Interviewer: This site on an ABM domain-containing protein from Bacillales mixes oily side chains with charged and polar ones. A binder has to cover the former without stripping water from the latter and leaving them unpaired. Our candidate is a nanobody.

The target sequence is: MANTEQIIIVARFTLKPNMKEKFMQLLVPLFDRMSQEATFVNAIVHEDIDNPDDVVFYEIWNCSKETWLAEEATKPYRETPNQQAASIMIGRTMNWLVSTGEWGSNLTAGKRH

The starting nanobody is: EVQLVESGGGLVKPGGSLRLSCAASGFTSSIDAMAWFRQAPGKEREFVSAIGRSGVTSYVDSVKGRFTISRDNAKNSLYLQMNSLRAEDTAVYYCAALTLSLSIFGYPDYWGQGTLVTVSS

Predicted structure:
Amino acid sequence: MANTEQIIIVARFTLKPNMKEKFMQLLVPLFDRMSQEATFVNAIVHEDIDNPDDVVFYEIWNCSKETWLAEEATKPYRETPNQQAASIMIGRTMNWLVSTGEWGSNLTAGKRH
Amino acid sequence: EVQLVESGGGLVKPGGSLRLSCAASGFTSSIDAMAWFRQAPGKEREFVSAIGRSGVTSYVDSVKGRFTISRDNAKNSLYLQMNSLRAEDTAVYYCAALTLSLSIFGYPDYWGQGTLVTVSS
């Protein structure tokens, strides 16, 4: 039976000045590993047009928030990126969302890591 | 001060059982998930089991059916019932806690000092 729960994670990261390139470099191995998980749907990484030191993630997972915390958040490949990010970030916000509607698609077709 | 203190480790023969406990103190907000990790001599620390606030659990395949994780949210206590122990379960077992306020991409932010489990004939 397929799990019908789907969550969206929107996370905003505020970086120290001139750290965006370093931040993007540490994300590649993290997202490469995340994308292999059975419940992973996608992740889109955004730059904020008005806030050049901000990076925003939009992630979709086919699981509940509780399942994500128990199964995904404990994956060992997250350890190194967390350690590396600690020295380059000022702050982070996180929103856990459930979709109630969708219009259009194909926002980033052909761009992948 | 935030502390995680493990107890219940010891020496046991193969096929035996142990129950590990972890007491969490000093947390000012909810702990979003708690976990057990272990580290055998000369090896990398590895995931064993995790449990969220609502009781959703996960286990590494090698311990499924033998180990049971539980938590008492009121006491901020974590437990690991280990049955049918094998020599390869020999390791230092660490209690870990994840708070979303500190975890950048996930992964536990707080760790105990560990409790040794030795399984030998």
């Amino acid at each position: 039976m397929a799990n019908t729960e789907q969550i969206i994670i929107v996370a905003r990261f505020t970086l120290k000045p001139n750290m965006k390139e370093k931040f993007m470099q540490l994300l590649v191995p993290l997202f490469d590993r995340m994308s292999q998980e059975a419940t992973f749907v996608n992740a889109i990484v955004h730059e904020d047009i008005d806030n050049p030191d901000d990076v925003v993630f939009y992630e979709i997972w086919n699981c509940s928030k509780e399942t994500w915390l128990a199964e995904e958040a404990t994956k060992p490949y997250r350890e190194t990126p967390n350690q590396q990010a600690a020295s380059i970030m000022i702050g982070r916000t996180m929103n856990w969302l459930v979709s109630t509607g969708e219009w259009g698609s194909n926002l980033t077709a052909g761009k992948r890591h | 001060e935030v502390q995680l203190v493990e107890s219940g480790g010891g020496l046991v023969k193969p096929g035996g059982s142990l129950r590990l406990s972890c007491a969490a103190s000093g947390f000012t907000s909810s702990i979003d998930a708690m976990a057990w990790f272990r580290q055998a001599p000369g090896k990398e620390r590895e995931f064993v089991s995790a449990i969220g606030r609502s009781g959703v659990t996960s286990y590494v395949d090698s311990v499924k059916g033998r180990f049971t994780i539980s938590r008492d949210n009121a006491k901020n206590s974590l437990y690991l019932q280990m049955n049918s122990l094998r020599a390869e379960d020999t390791a230092v077992y660490y209690c870990a806690a994840l708070t979303l306020s500190l975890s950048i991409f996930g992964y536990p932010d707080y760790w105990g000092q560990g409790t040794l489990v030795t399984v030998s004939s």

How do they meet?

Designer: All structures and outcomes here are computed predictions, not measurements. Numbering is sequential along each chain and follows no antibody scheme. The binder's CDR2 loop lies against the target helix carrying E66 and A70. In its CDR3 loop, F105 sits in a hydrophobic pocket around target F13, L30 and F57, while Y107 rests against target T74, R78 and E79.

Interviewer: Do the binder mutations A to L at position 50 and V to P at position 56 together impair binding?

Designer: Yes, predicted binding is severely impaired. In CDR2, L50 reaches only target A70, as alanine does, and P56 loses target T67. Binder R53 and S54 also lose their backbone hydrogen bonds to target E66. Leucine's bulk or proline's rigidity may displace the loop.

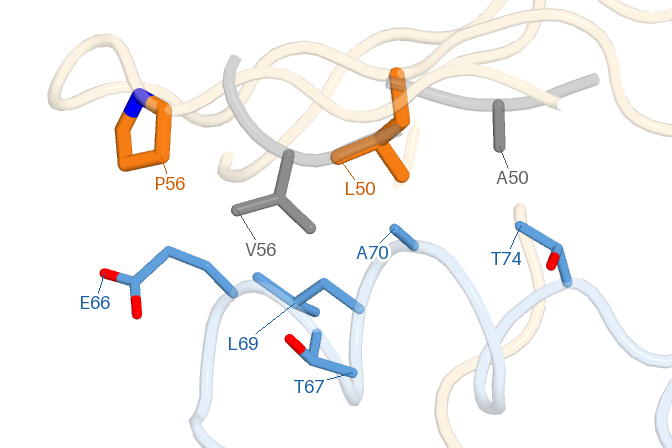
A to L at position 50 and V to P at position 56, with old side chains gray, new ones orange, and target residues, including E66, T67 and A70, blue. The close-ups each come from a single predicted structure, whose polar contacts are dashed; only those that persist from model to model count as bonds in the text.

Interviewer: Evaluate the effect on affinity of S to Y at position 101 with F to Y at position 105.

Designer: Predicted affinity falls sharply, and the mutant cannot be placed reliably. Binder S101 only grazes target R92, whereas F105 occupies the pocket. Burying a hydroxyl there may be costly, but either mutation could be responsible.

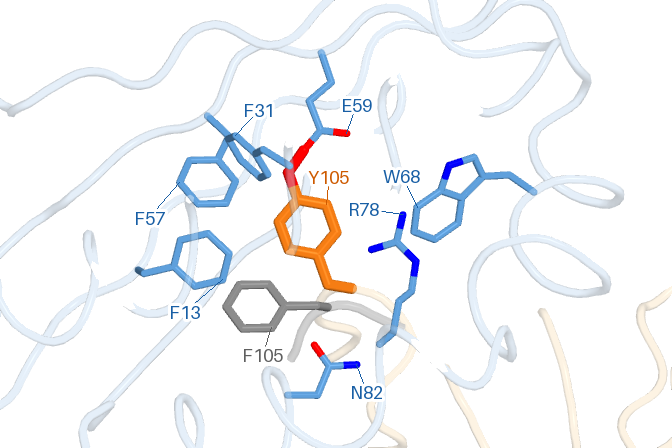
F to Y at position 105, with target F13, F57 and W68.

Interviewer: Would F to L at position 105 be worth keeping?

Designer: Not especially; predicted binding barely changes. Leucine loses target F23 and L26 but retains the other pocket contacts and the backbone hydrogen bonds to target R78 and N82. A smaller hydrophobe apparently suffices. The start remains the best design so far.

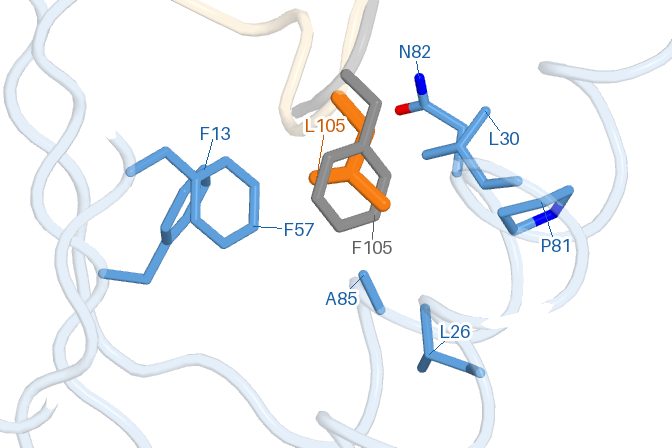
F to L at position 105, with target F13, L26 and L30.

Interviewer: Would you expect G to V at position 52 to destabilise the complex?

Designer: No, the complex is likely stabilised. Glycine hardly reaches the helix, while valine lies against target E66, L69 and A70. Filling that gap seems to outweigh losing two CDR2 backbone hydrogen bonds to target E66. This mutant becomes the best design so far.

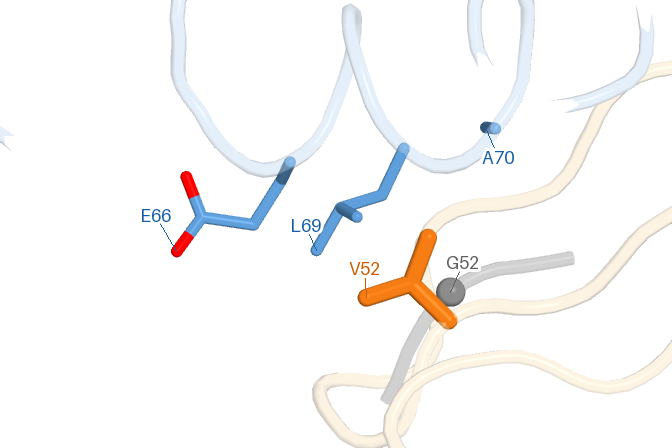
G to V at position 52, with target E66, L69 and A70.

Interviewer: Is L to W at position 100 with Y to R at position 107 worth synthesizing for tighter binding?

Designer: No, it is predicted to bind far worse, with no dependable bound structure. Binder L100 normally covers target L69 and W96, and Y107 lies across target residues from T74 to E79. Tryptophan may crowd the first site, or arginine may poorly replace the ring at the second.

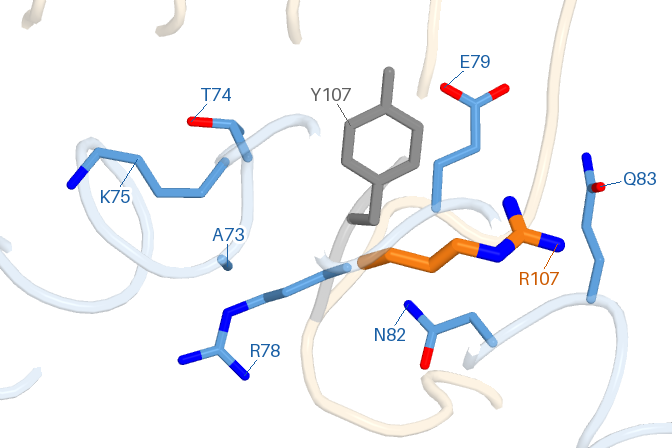
Y to R at position 107, with target T74, R78 and E79.

Interviewer: What consequence does S to R at position 101 with Y to F at position 107 have?

Designer: Essentially none for predicted binding, so neither is kept. Binder R101 gains a backbone hydrogen bond to target R92. F107 loses the hydrogen bond to target E79 but keeps most ring contacts, suggesting that the hydroxyl is dispensable.

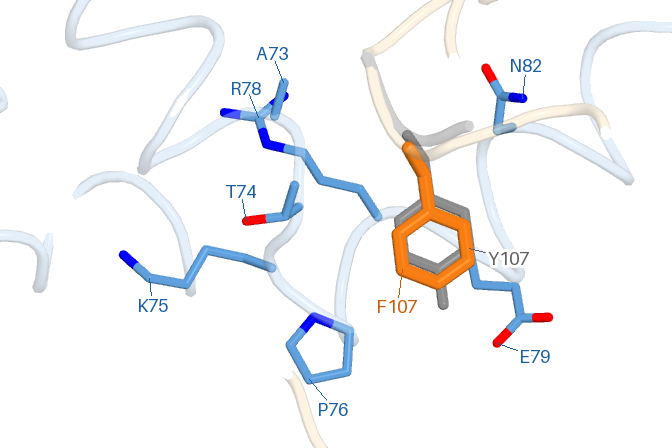
Y to F at position 107, with target T74, R78 and E79.

Interviewer: Does V to Y at position 52 with F to E at position 105 impair binding?

Designer: Yes, predicted binding suffers greatly, and no trustworthy arrangement emerges. Glutamate would bring a charge into the oily pocket, and tyrosine may not fit where valine meets the helix. Their effects cannot be separated.

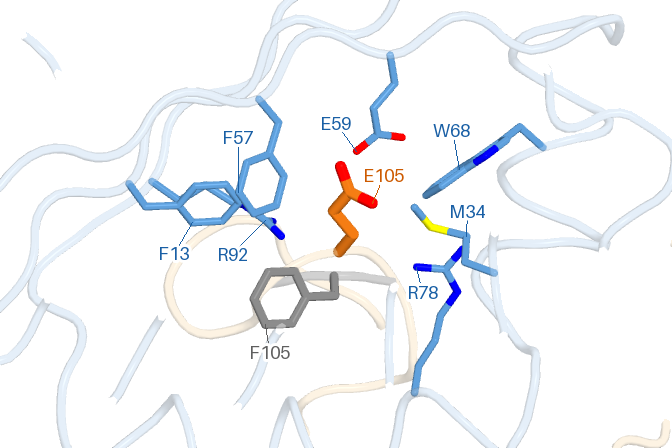
F to E at position 105, with target F13, F57 and W68.

Interviewer: How do you evaluate V to I at position 52 with F to L at position 105?

Designer: Computed affinity decreases steeply. Binder I52 touches the same residues as valine, while L105 gives up target F23, L26 and F57. Since leucine is tolerated in the starting design, I suspect isoleucine or the combination.

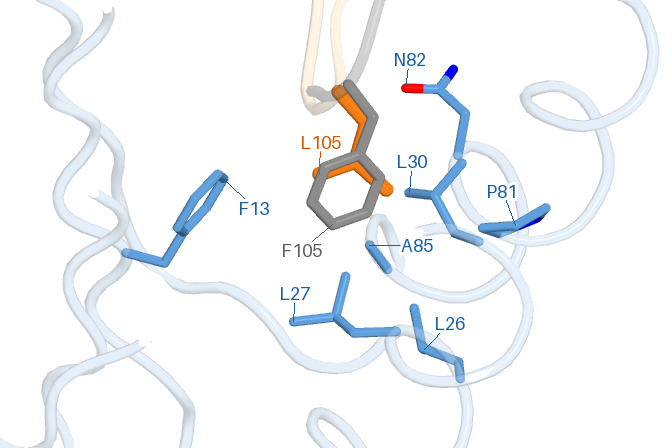
F to L at position 105, with target F13, L26 and L27.

Interviewer: Would V to I at position 52 be worth keeping alone?

Designer: No, predicted binding declines, though less than with the pair. Isoleucine still meets target E66, L69 and A70, but binder A50 loses target A70. The extra carbon may nudge CDR2 off the helix, and V52 stays.

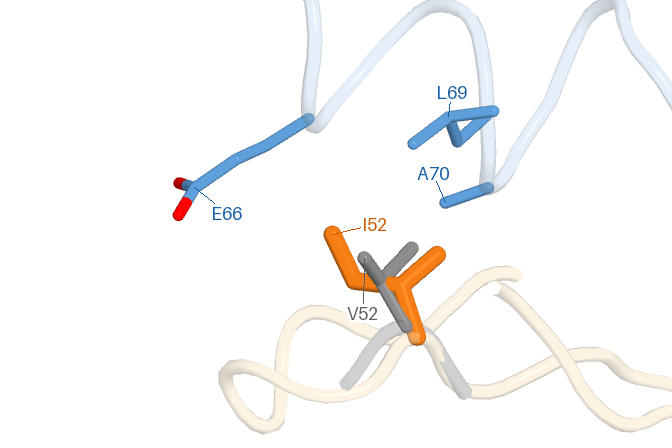
V to I at position 52, with target E66, L69 and A70.

Interviewer: Would S to R at position 103 with G to I at position 106 destabilise the complex?

Designer: Yes, it is likely destabilised. Binder I106 gains packing against target W68, A73, M94 and W96, but R103 loses serine's backbone hydrogen bond to target R92. Neighbouring CDR3 residues also lose backbone bonds to target A73, R78 and N82, which may outweigh the gain.

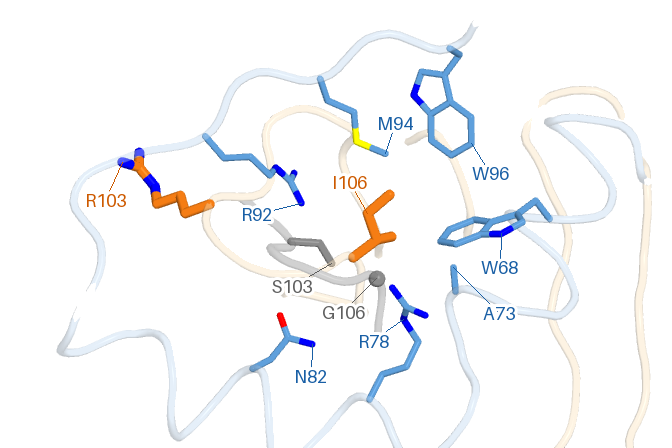
S to R at position 103 and G to I at position 106, with target W68, R92 and W96.

Interviewer: Is L to Y at both positions 98 and 102 worth synthesizing?

Designer: No, it is expected to bind much worse. Both CDR3 leucines are marginal contacts. Y98 gains target A73, Y102 still only brushes target R92, and binder L100 loses target L69. These modest changes do not explain so large a drop.

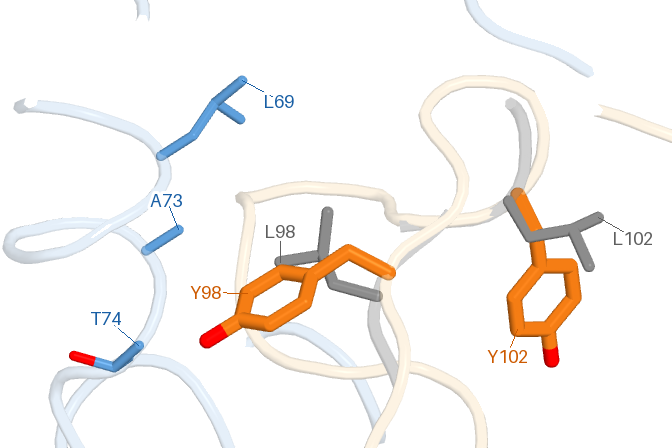
L to Y at positions 98 and 102, with target L69, A73 and T74.

Interviewer: What follows from A to V at position 33 with G to I at position 106?

Designer: Predicted binding becomes stronger, and both mutations join the best design so far. In CDR1, V33 presses against target L69, which alanine scarcely reaches. Binder I106 covers target W68, A73, M94 and W96, keeps glycine's backbone bond to target N82 and adds one to R78. Both plausibly fill empty space, though neither is tested alone. The earlier setback with I106 may therefore reflect its partner, R103.

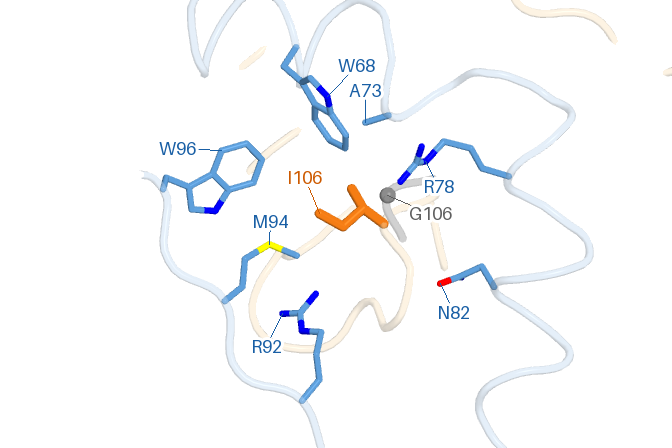
G to I at position 106, with target W68, A73, M94 and W96.

Interviewer: Does F to I at position 105 impair binding?

Designer: No, modelled binding is left about intact. Isoleucine loses target F23, L30 and F57 but holds F13, P81, N82, A85 and both backbone hydrogen bonds. Filling the pocket completely seems unnecessary. With no gain, binder F105 stays.

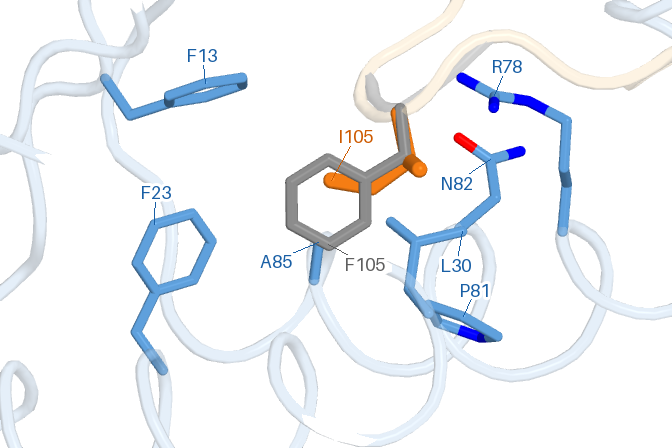
F to I at position 105, with target F13, P81 and A85.

Interviewer: Evaluate F to W at position 105 with I to V at position 106.

Designer: There is no discernible effect on predicted affinity, so neither is adopted. Tryptophan trades target F23 and A85 for L27, while valine loses target W96 and the backbone bond to N82. Both remain hydrophobic, which may explain the tolerance.

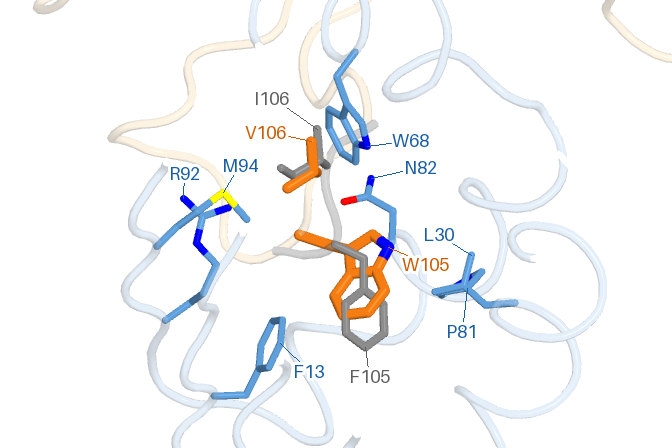
F to W at position 105 and I to V at position 106, with target F13, W68 and M94.

Interviewer: Would I to P at position 104 with Y to F at position 107 be worth keeping?

Designer: Yes, predicted binding improves, making this the best design so far. Proline retains target A85 and M89 but loses F13, A86 and a backbone bond to N82. Meanwhile, binder S103 and the F107 backbone each gain a hydrogen bond to target N82. Proline may hold the loop in a favorable shape, but this mutant cannot assign the credit.

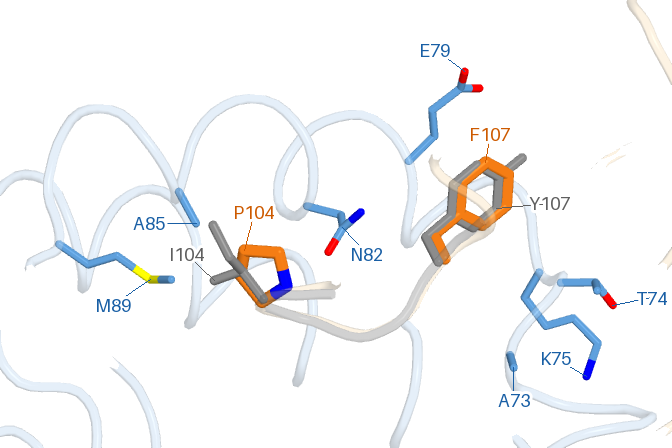
I to P at position 104 and Y to F at position 107, with target T74, N82, A85 and M89.

Interviewer: Would you expect S to Y at position 54 with S to D at position 58 to destabilise the complex?

Designer: Yes, it is predicted to be less stable. Binder S54 only skims target E66, and tyrosine finds no lasting contact. D58 loses serine's hydrogen bond to the target A70 backbone and sits near target E71, where the negative charges probably repel.

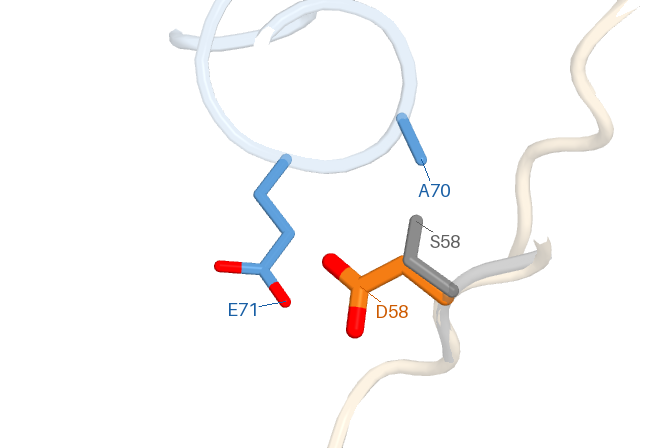
S to D at position 58, with target A70 and E71.

Interviewer: Is S to D at position 103 worth synthesizing for tighter binding?

Designer: No, it is expected to bind worse. Aspartate keeps the backbone bond to target R92 but loses serine's bond to target N82. Binder P104 and F107 each lose a backbone bond too, suggesting that small, neutral serine supports a wider network.

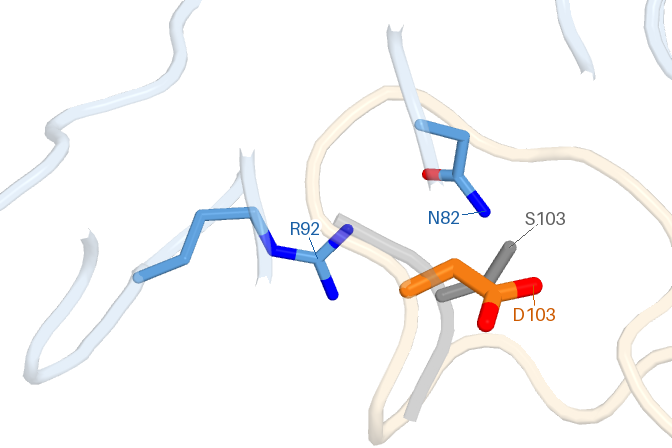
S to D at position 103, with target N82 and R92.

Interviewer: What consequence does L to F at position 100 have?

Designer: Predicted binding becomes weaker. Phenylalanine keeps leucine's contacts with target L69, W96 and R92, but binder I106 loses target W96, binder F105 loses target L26, and the F107 backbone releases target N82. The larger ring may shift the rest of CDR3.

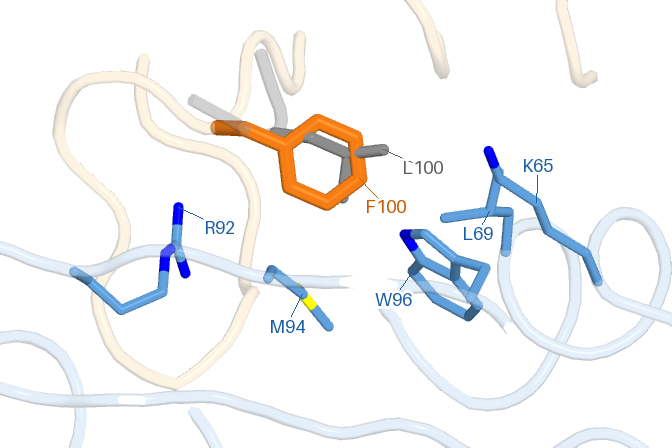
L to F at position 100, with target L69, R92 and W96.

Interviewer: Which design is best overall?

Designer: The one carrying V33, V52, P104, I106 and F107. It is predicted to bind far better than the start, with a confidently modelled interface.

Its sequence is: EVQLVESGGGLVKPGGSLRLSCAASGFTSSIDVMAWFRQAPGKEREFVSAIVRSGVTSYVDSVKGRFTISRDNAKNSLYLQMNSLRAEDTAVYYCAALTLSLSPFIFPDYWGQGTLVTVSS

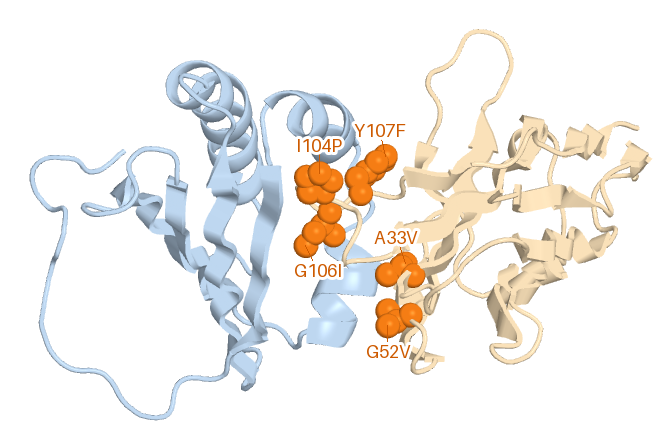
The whole final complex, with the target pale blue, the binder pale orange and side chains that differ from the start as orange spheres.

Interviewer: What does this target want from a binder?

Designer: The predictions favor a hydrophobic CDR3 whose backbone hydrogen-bonds to target R78, N82 and R92. On the binder, that means leucine at 100, serine at 103, and proline at 104 paired with phenylalanine at 107. Position 105 needs a hydrophobe, with F, L, I and W each tolerated in some setting. Isoleucine at 106, together with valine at 33, covers the patch around target W68, L69 and W96. In CDR2, valine at 52 fits the helix better than glycine or isoleucine, and serine at 58 supplies a hydrogen bond.

The predictions argue against extra bulk at binder positions 52 and 100 and against charge at 103. Less certainly, because the mutations come in pairs, they also disfavor a hydroxyl or charge at 105, arginine at 107 and an acid beside target E71.